The target is the bacterial DNA-binding protein HU.

Target sequence: MSKMEFVPKLAEAGGITRKQADQVYSAFVGMIAESLKNGQRVALPGIGIFSVIARKARTGRNPRTGEEIKIPARKAVKFSSSSVISSSLNEPKKAPQKAAKKGSAKPAKKK

Starting binder sequence: GLSSYSESERNLITSLRLLPRVMAVTLKVKRERERNGGLSKKSRKKYKKQFKNIKKELKDFKKRVKSKSAKKFAQILINIIDDYQ

The predicted pose of the binder on its target:
């Protein structure tokens, strides 16, 4: 679903204008982006976790020539989906245990 | 629990709790205006109180957080409330 499709649906669902929904969408994305830019992980309950992975600069060798090479430091964003989504994708049509919230469990207690 | 979340994560979680509270009231106001051609005096008083309570929480949140993007998000919700009143 693109932004062009999502914003009108958000406006309708929230009883707000499309301009207001666009502002909400942009500010929400901005909070995620700001956190990741600062190296913070972002956990969105029910969706998953965005994290920043940093690889240090290091020295390697060209296996063909033996020459020393320098490998620069890099950062990337990694996403790990939540178990809620994984369970939903693989759940039989008759949803036998939504209590995944299984009484002893859930939302919070997973290890 | 929440103690395991970073400040940034706690700010995002709080923002995600406040947004649906605003939208629940804006949607009710929109639907009543569409059905009835306006709001009754009782409904107007009820919704005004609900918006006032949420707006106070948004202002307190905005004052407490250091993140510029979280402050901006809170202000956008405050502006939505003001536009509905």
């Amino acid at each position: 679903m693109s932004k062009m499709e999502f914003v009108p649906k958000l406006a309708e669902a929230g009883g707000i204008t499309r301009k207001q929904a666009d502002q909400v969408y942009s500010a929400f994305v901005g909070m995620i982006a700001e956190s990741l830019k600062n190296g913070q992980r972002v956990a969105l309950p029910g969706i998953g976790i965005f994290s920043v992975i940093a690889r240090k600069a290091r020295t390697g060798r060209n296996p063909r020539t033996g020459e020393e090479i320098k490998i620069p430091a890099r950062k990337a964003v990694k996403f790990s989906s939540s178990s809620v989504i994984s369970s939903s994708l693989n759940e039989p049509k008759k949803a036998p245990q939504k209590a995944a919230k299984k009484g002893s469990a859930k939302p919070a207690k997973k290890k | 629990g929440l103690s395991s979340y970073s400040e940034s994560e706690r700010n995002l979680i709080t923002s995600l709790r406040l947004l649906p509270r605003v939208m629940a009231v804006t949607l009710k106001v929109k639907r009543e205006r569409e059905r009835n051609g306006g709001l009754s005096k009782k409904s107007r008083k009820k919704y005004k109180k609900q918006f006032k309570n949420i707006k106070k929480e948004l202002k307190d949140f905005k004052k407490r957080v250091k993140s510029k993007s979280a402050k901006k998000f809170a202000q956008i919700l405050i502006n939505i409330i003001d536009d509905y009143q």

All structures and binding changes described here are computational predictions, not observations.

## Mutant 1

Phenylalanine in place of Leu12 and threonine in place of Phe73 send predicted binding far below that of the parent sequence. The original residues, on the binder's first and third helices, both lie against the target's Phe28 and Met31. The mutant has no reliable pose, so crowding at 12 and lost hydrophobic surface at 73 are only possible explanations.

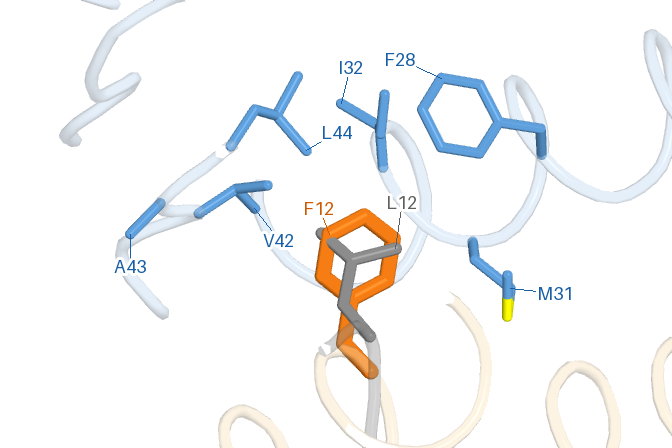
Phenylalanine (orange) in place of Leu12 (gray), with target residues including Phe28, Met31 and Leu44 in blue. In every panel, a dashed line is a polar contact in that particular model; the description keeps to bonds found in a majority of the models.

## Mutant 2

With glutamine in place of Leu19 and threonine in place of Leu27, predicted affinity is lower. Gln19 only grazes the target's Val24, which leucine covers. Thr27 trades packing for hydrogen bonds to the target backbone at Ala13 and Gly14, apparently too little compensation for the lost nonpolar contact.

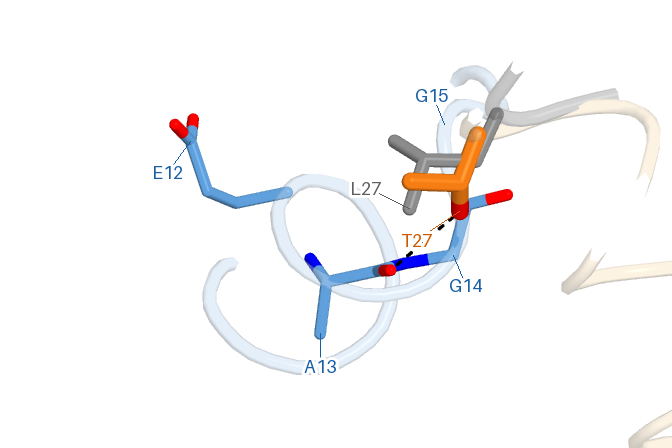
Threonine in place of Leu27, beside target Ala13, Gly14 and Gly15.

## Mutant 3

Methionine in place of Glu9 and valine in place of Ile76 register as about neutral for predicted affinity. Met9 gives up a salt bridge to the target's Arg41 and a hydrogen bond to its Ala43 backbone, but rests against Val42 and Ala43. Val76 adds target Val24 to its contacts. New packing may offset the polar losses.

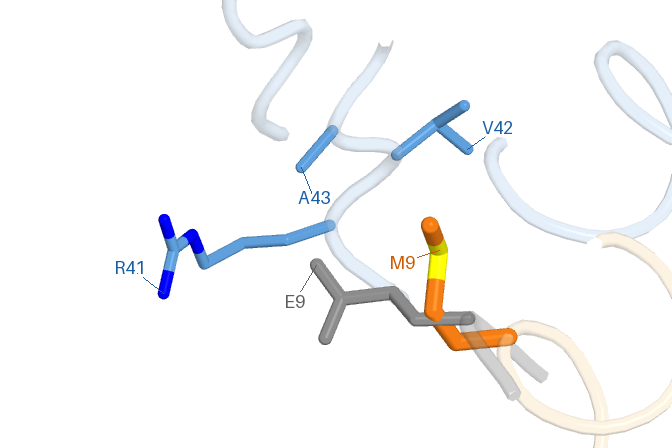
Methionine in place of Glu9, beside target Arg41, Val42 and Ala43.

## Mutant 4

In silico, affinity declines with valine in place of Leu19 and asparagine in place of Asp83. The shorter Val19 no longer holds contact with the target's Val24, and Asn83 loses aspartate's hydrogen bond to target Gln20. Either loss could be responsible.

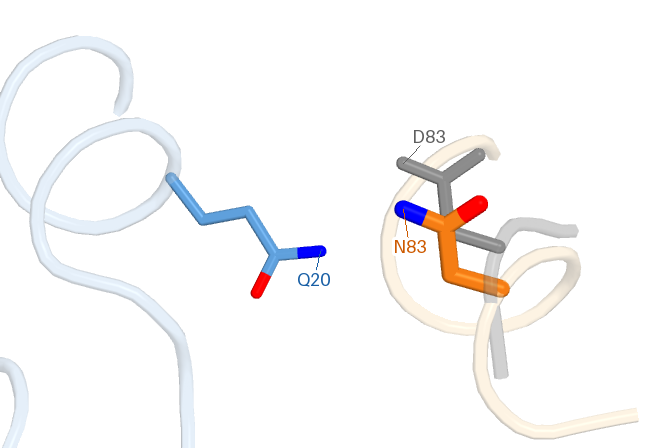
Asparagine in place of Asp83, beside target Gln20.

## Mutant 5

Leucine in place of Thr26 and asparagine in place of Ser69 bring a large predicted loss of affinity. Leucine has no hydroxyl to preserve threonine's hydrogen bond to the target's Gly14 backbone. Asn69 still bonds to target Glu34 and now reaches Gly30, but its extra bulk may displace the binder: backbone hydrogen bonds to target Ala43 and Gly15 also disappear.

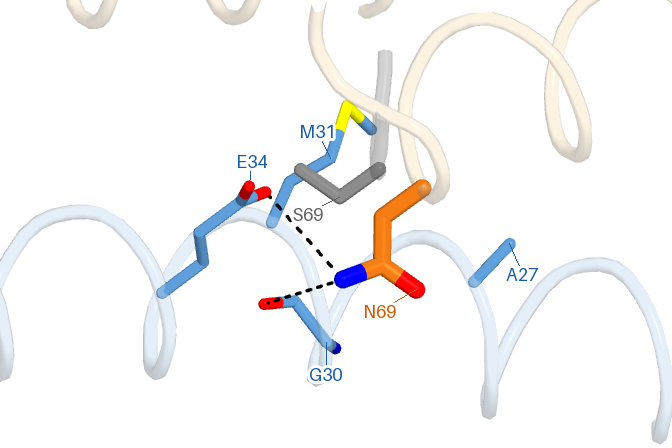
Asparagine in place of Ser69, beside target Gly30, Met31 and Glu34.

## Mutant 6

Phenylalanine in place of Tyr5 and alanine in place of Leu27 leave predicted binding level with the parent sequence. Tyr5, in a loop, has little contact to lose. Ala27 stays against the target's Gly14 and forms a backbone hydrogen bond with it, suggesting that leucine's bulk is dispensable.

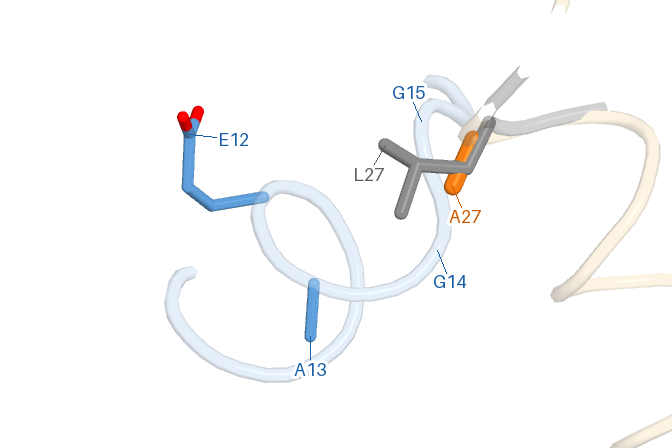
Alanine in place of Leu27, beside target Ala13, Gly14 and Gly15.

## Mutant 7

With methionine in place of Leu12 and phenylalanine in place of Leu18, predicted affinity is higher. Met12 keeps the target's Met31 and exchanges Phe28 and Leu44 for Ile32 and Val42; its flexible, unbranched chain may fit this hydrophobic patch better. Neither residue at 18 makes lasting target contact, though an indirect effect is possible. This mutant becomes the parent sequence.

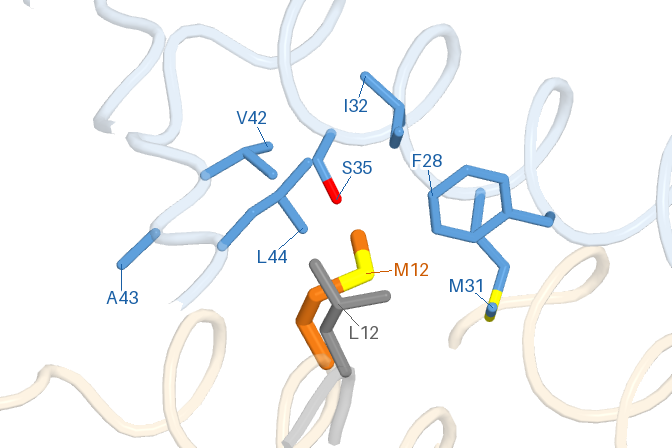
Methionine in place of Leu12, among target Phe28, Met31, Ile32, Val42 and Leu44.

## Mutant 8

Methionine in place of Leu19 and glutamine in place of Met23 register a steep fall in predicted affinity. Met19 still meets the target's Val24, whereas Gln23 keeps target Gly14 but loses Leu10. A polar amide probably suits that nonpolar site poorly, although the two effects cannot be separated.

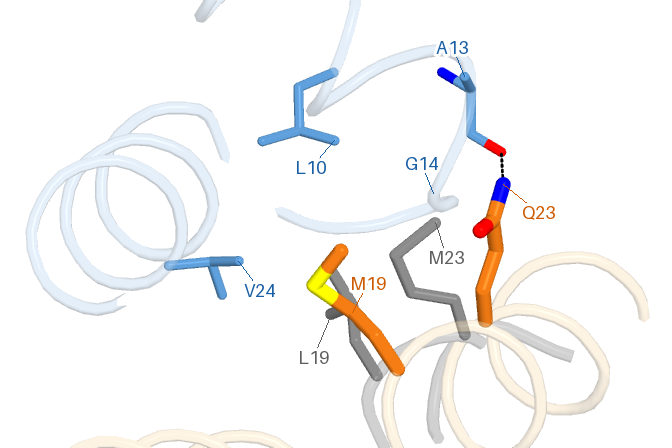
Methionine in place of Leu19 and glutamine in place of Met23, with target Leu10, Gly14 and Val24.

## Mutant 9

With leucine in place of Ile13 and methionine in place of Leu16, computed affinity is on par with the parent sequence. Leu13 reaches the target's Pro45, and Met16 adds Leu44 while keeping Phe28. Binder Ile80, however, leaves target Ile16. These conservative substitutions seem to redistribute packing without improving it.

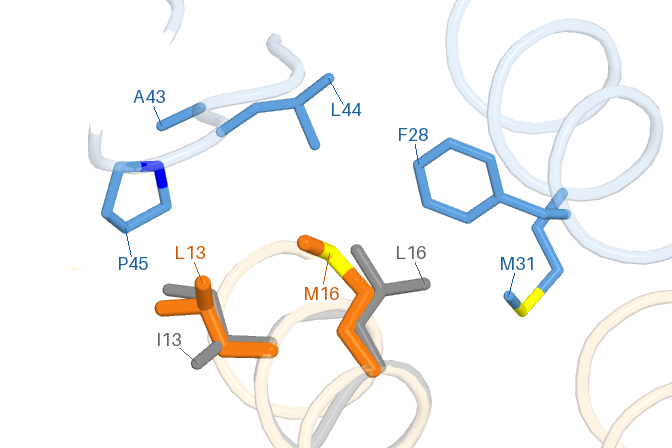
Leucine in place of Ile13 and methionine in place of Leu16, with target Phe28, Leu44 and Pro45.

## Mutant 10

Arginine in place of Tyr5 and leucine in place of Ile76 bring a predicted loss of affinity. Arg5 finds no stable partner, and Leu76 meets the target's Gln23 and Val24 just as isoleucine does. The local contacts explain little, but binder Met12 loses target Ile32 and binder Ile80 loses target Ile16, hinting at a shifted fit.

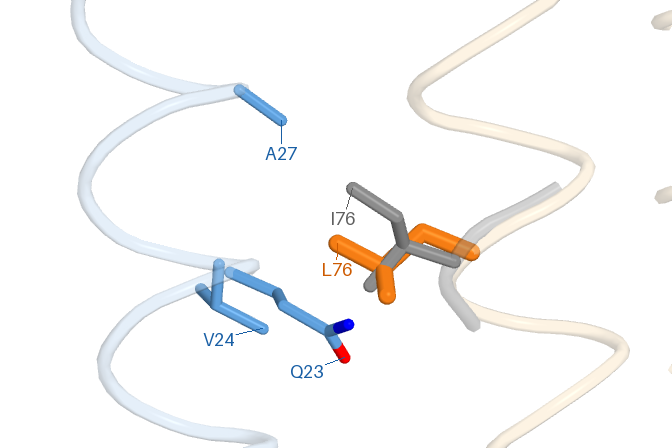
Leucine in place of Ile76, beside target Gln23, Val24 and Ala27.

## Mutant 11

Leucine in place of Ser8 and phenylalanine in place of Ser15 drive predicted binding sharply down. Leu8 touches the target's Ser35 and Gln40 but cannot keep serine's hydrogen bond to Gln40. Phe15 sets a large ring against target Met31, where a small side chain already makes contact. Lost bonding and crowding are both plausible causes.

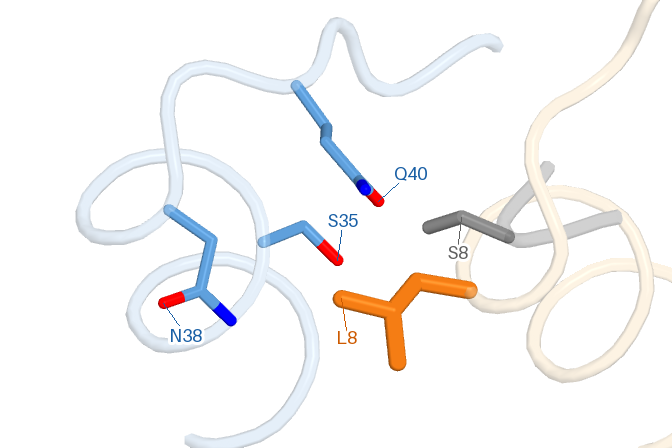
Leucine in place of Ser8, beside target Ser35, Asn38 and Gln40.

## Mutant 12

With arginine in place of Leu27 and valine in place of Ile76, predicted affinity is higher. Arg27 retains the target's Ala13 and Gly14, presumably through its hydrocarbon stem, and Val76 retains Gln23 and Val24. Binder Ser69 regains a backbone hydrogen bond to target Glu34, but the contacts do not clearly explain the gain. Both substitutions join the parent sequence.

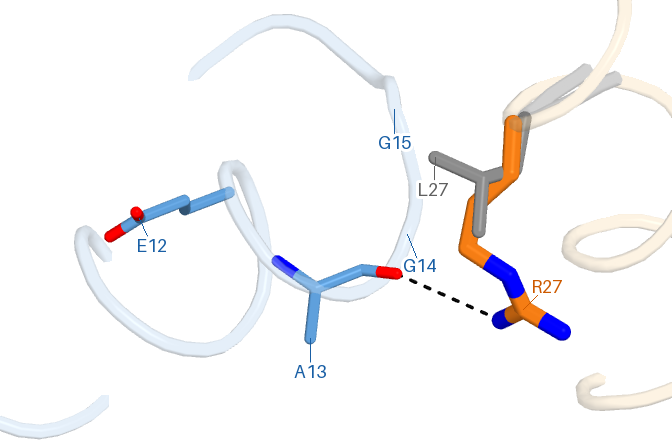
Arginine in place of Leu27, beside target Glu12, Ala13, Gly14 and Gly15.

## Mutant 13

Leucine in place of Phe73 and valine in place of Ile80 register a large drop in predicted affinity. Leu73 keeps the target's Ala27 and Met31 but misses Phe28, and binder Ser67 loses its hydrogen bond to target Glu34. Val80 still touches target Gln20, so the missing aromatic ring is the likelier cause.

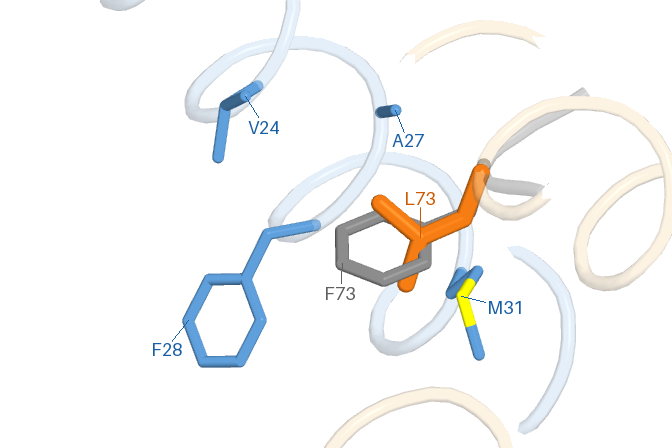
Leucine in place of Phe73, beside target Ala27, Phe28 and Met31.

## Mutant 14

In silico, asparagine in place of Ser8 and alanine in place of Ser15 roughly match the affinity of the parent sequence. Asn8 preserves the hydrogen bond to the target's Gln40 and adds one to Ser35, while Ala15 stays against Met31. Set beside mutant 11, this suggests that polarity at 8, small size at 15, or both are important.

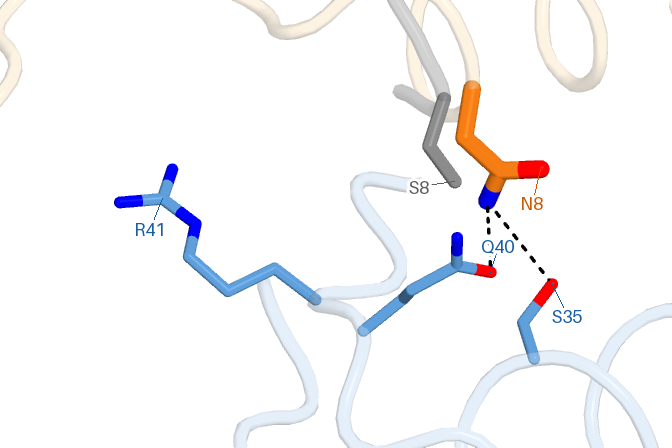
Asparagine in place of Ser8, beside target Ser35, Gln40 and Arg41.

## Mutant 15

Arginine in place of Glu9 and glutamate in place of Ser69 bring a severe predicted loss of affinity. Arg9 replaces the salt bridge to the target's Arg41 with two neighboring positive charges. Glu69 loses serine's hydrogen bonds and sets a carboxylate beside target Glu34. Repulsion probably contributes at either or both sites.

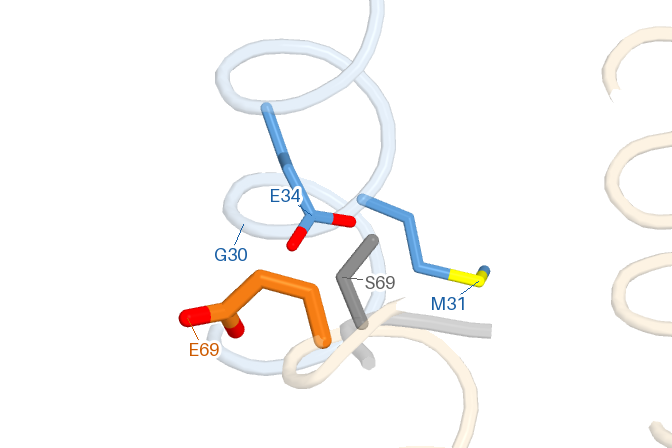
Glutamate in place of Ser69, beside target Gly30, Met31 and Glu34.

## Mutant 16

Alanine in place of Ser69 and glutamine in place of Tyr84 leave predicted binding about level. Ala69 lacks the hydroxyl but keeps its packing and its backbone hydrogen bond to the target's Glu34, so small size may matter most here. Gln84 gives up tyrosine's bond to the target's Gly15 backbone at no evident net cost.

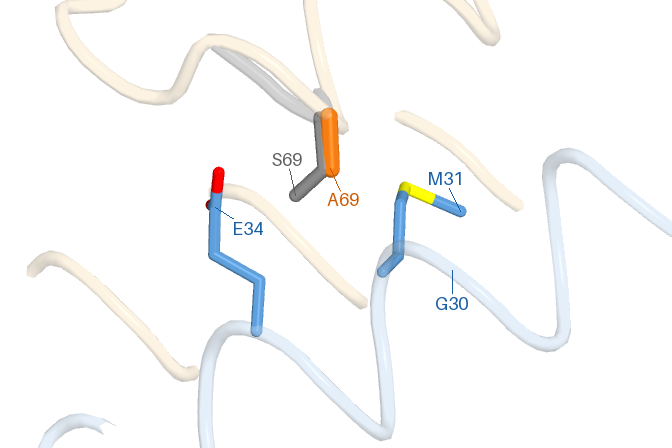
Alanine in place of Ser69, beside target Gly30, Met31 and Glu34.

## What the target asks of a binder

The best design is mutant 12, which carries Met12, Phe18, Arg27 and Val76 and is predicted to bind better than the starting sequence.

Final binder sequence: GLSSYSESERNMITSLRFLPRVMAVTRKVKRERERNGGLSKKSRKKYKKQFKNIKKELKDFKKRVKSKSAKKFAQVLINIIDDYQ

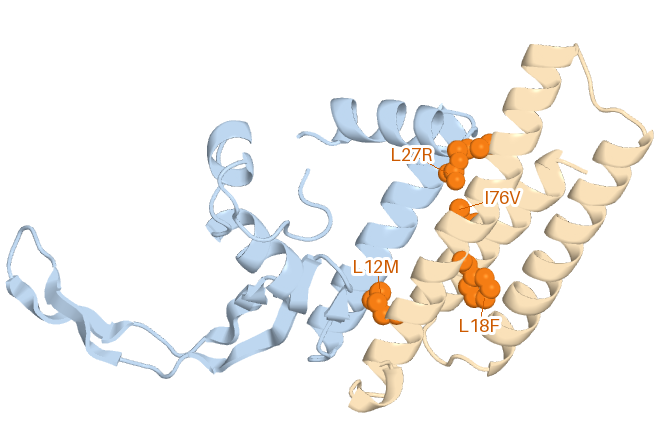
The final complex, with the target pale blue, the binder pale orange and side chains that differ from the start as orange spheres.

Because substitutions come in pairs, preferences at single positions are inferences. The predictions favor a hydrophobic center, with binder Met12, Leu16 and Phe73 covering the target's surface around Phe28 and Met31. Binder Leu19 on target Val24, and binder Met23 on target Leu10, extend it. Arginine at binder position 27 and valine at 76 are favored together.

Around this center, the predictions favor small residues at binder positions 15 and 69, and hydrogen-bonding side chains at 8, 26 and 83, facing the target's Gln40, Gly14 backbone and Gln20. Binder position 9 accepts glutamate or methionine. The changes to avoid are removing the ring at 73, shortening 19, making 19 or 23 polar, enlarging 15 or 69, and placing like charges beside the target's Arg41 or Glu34.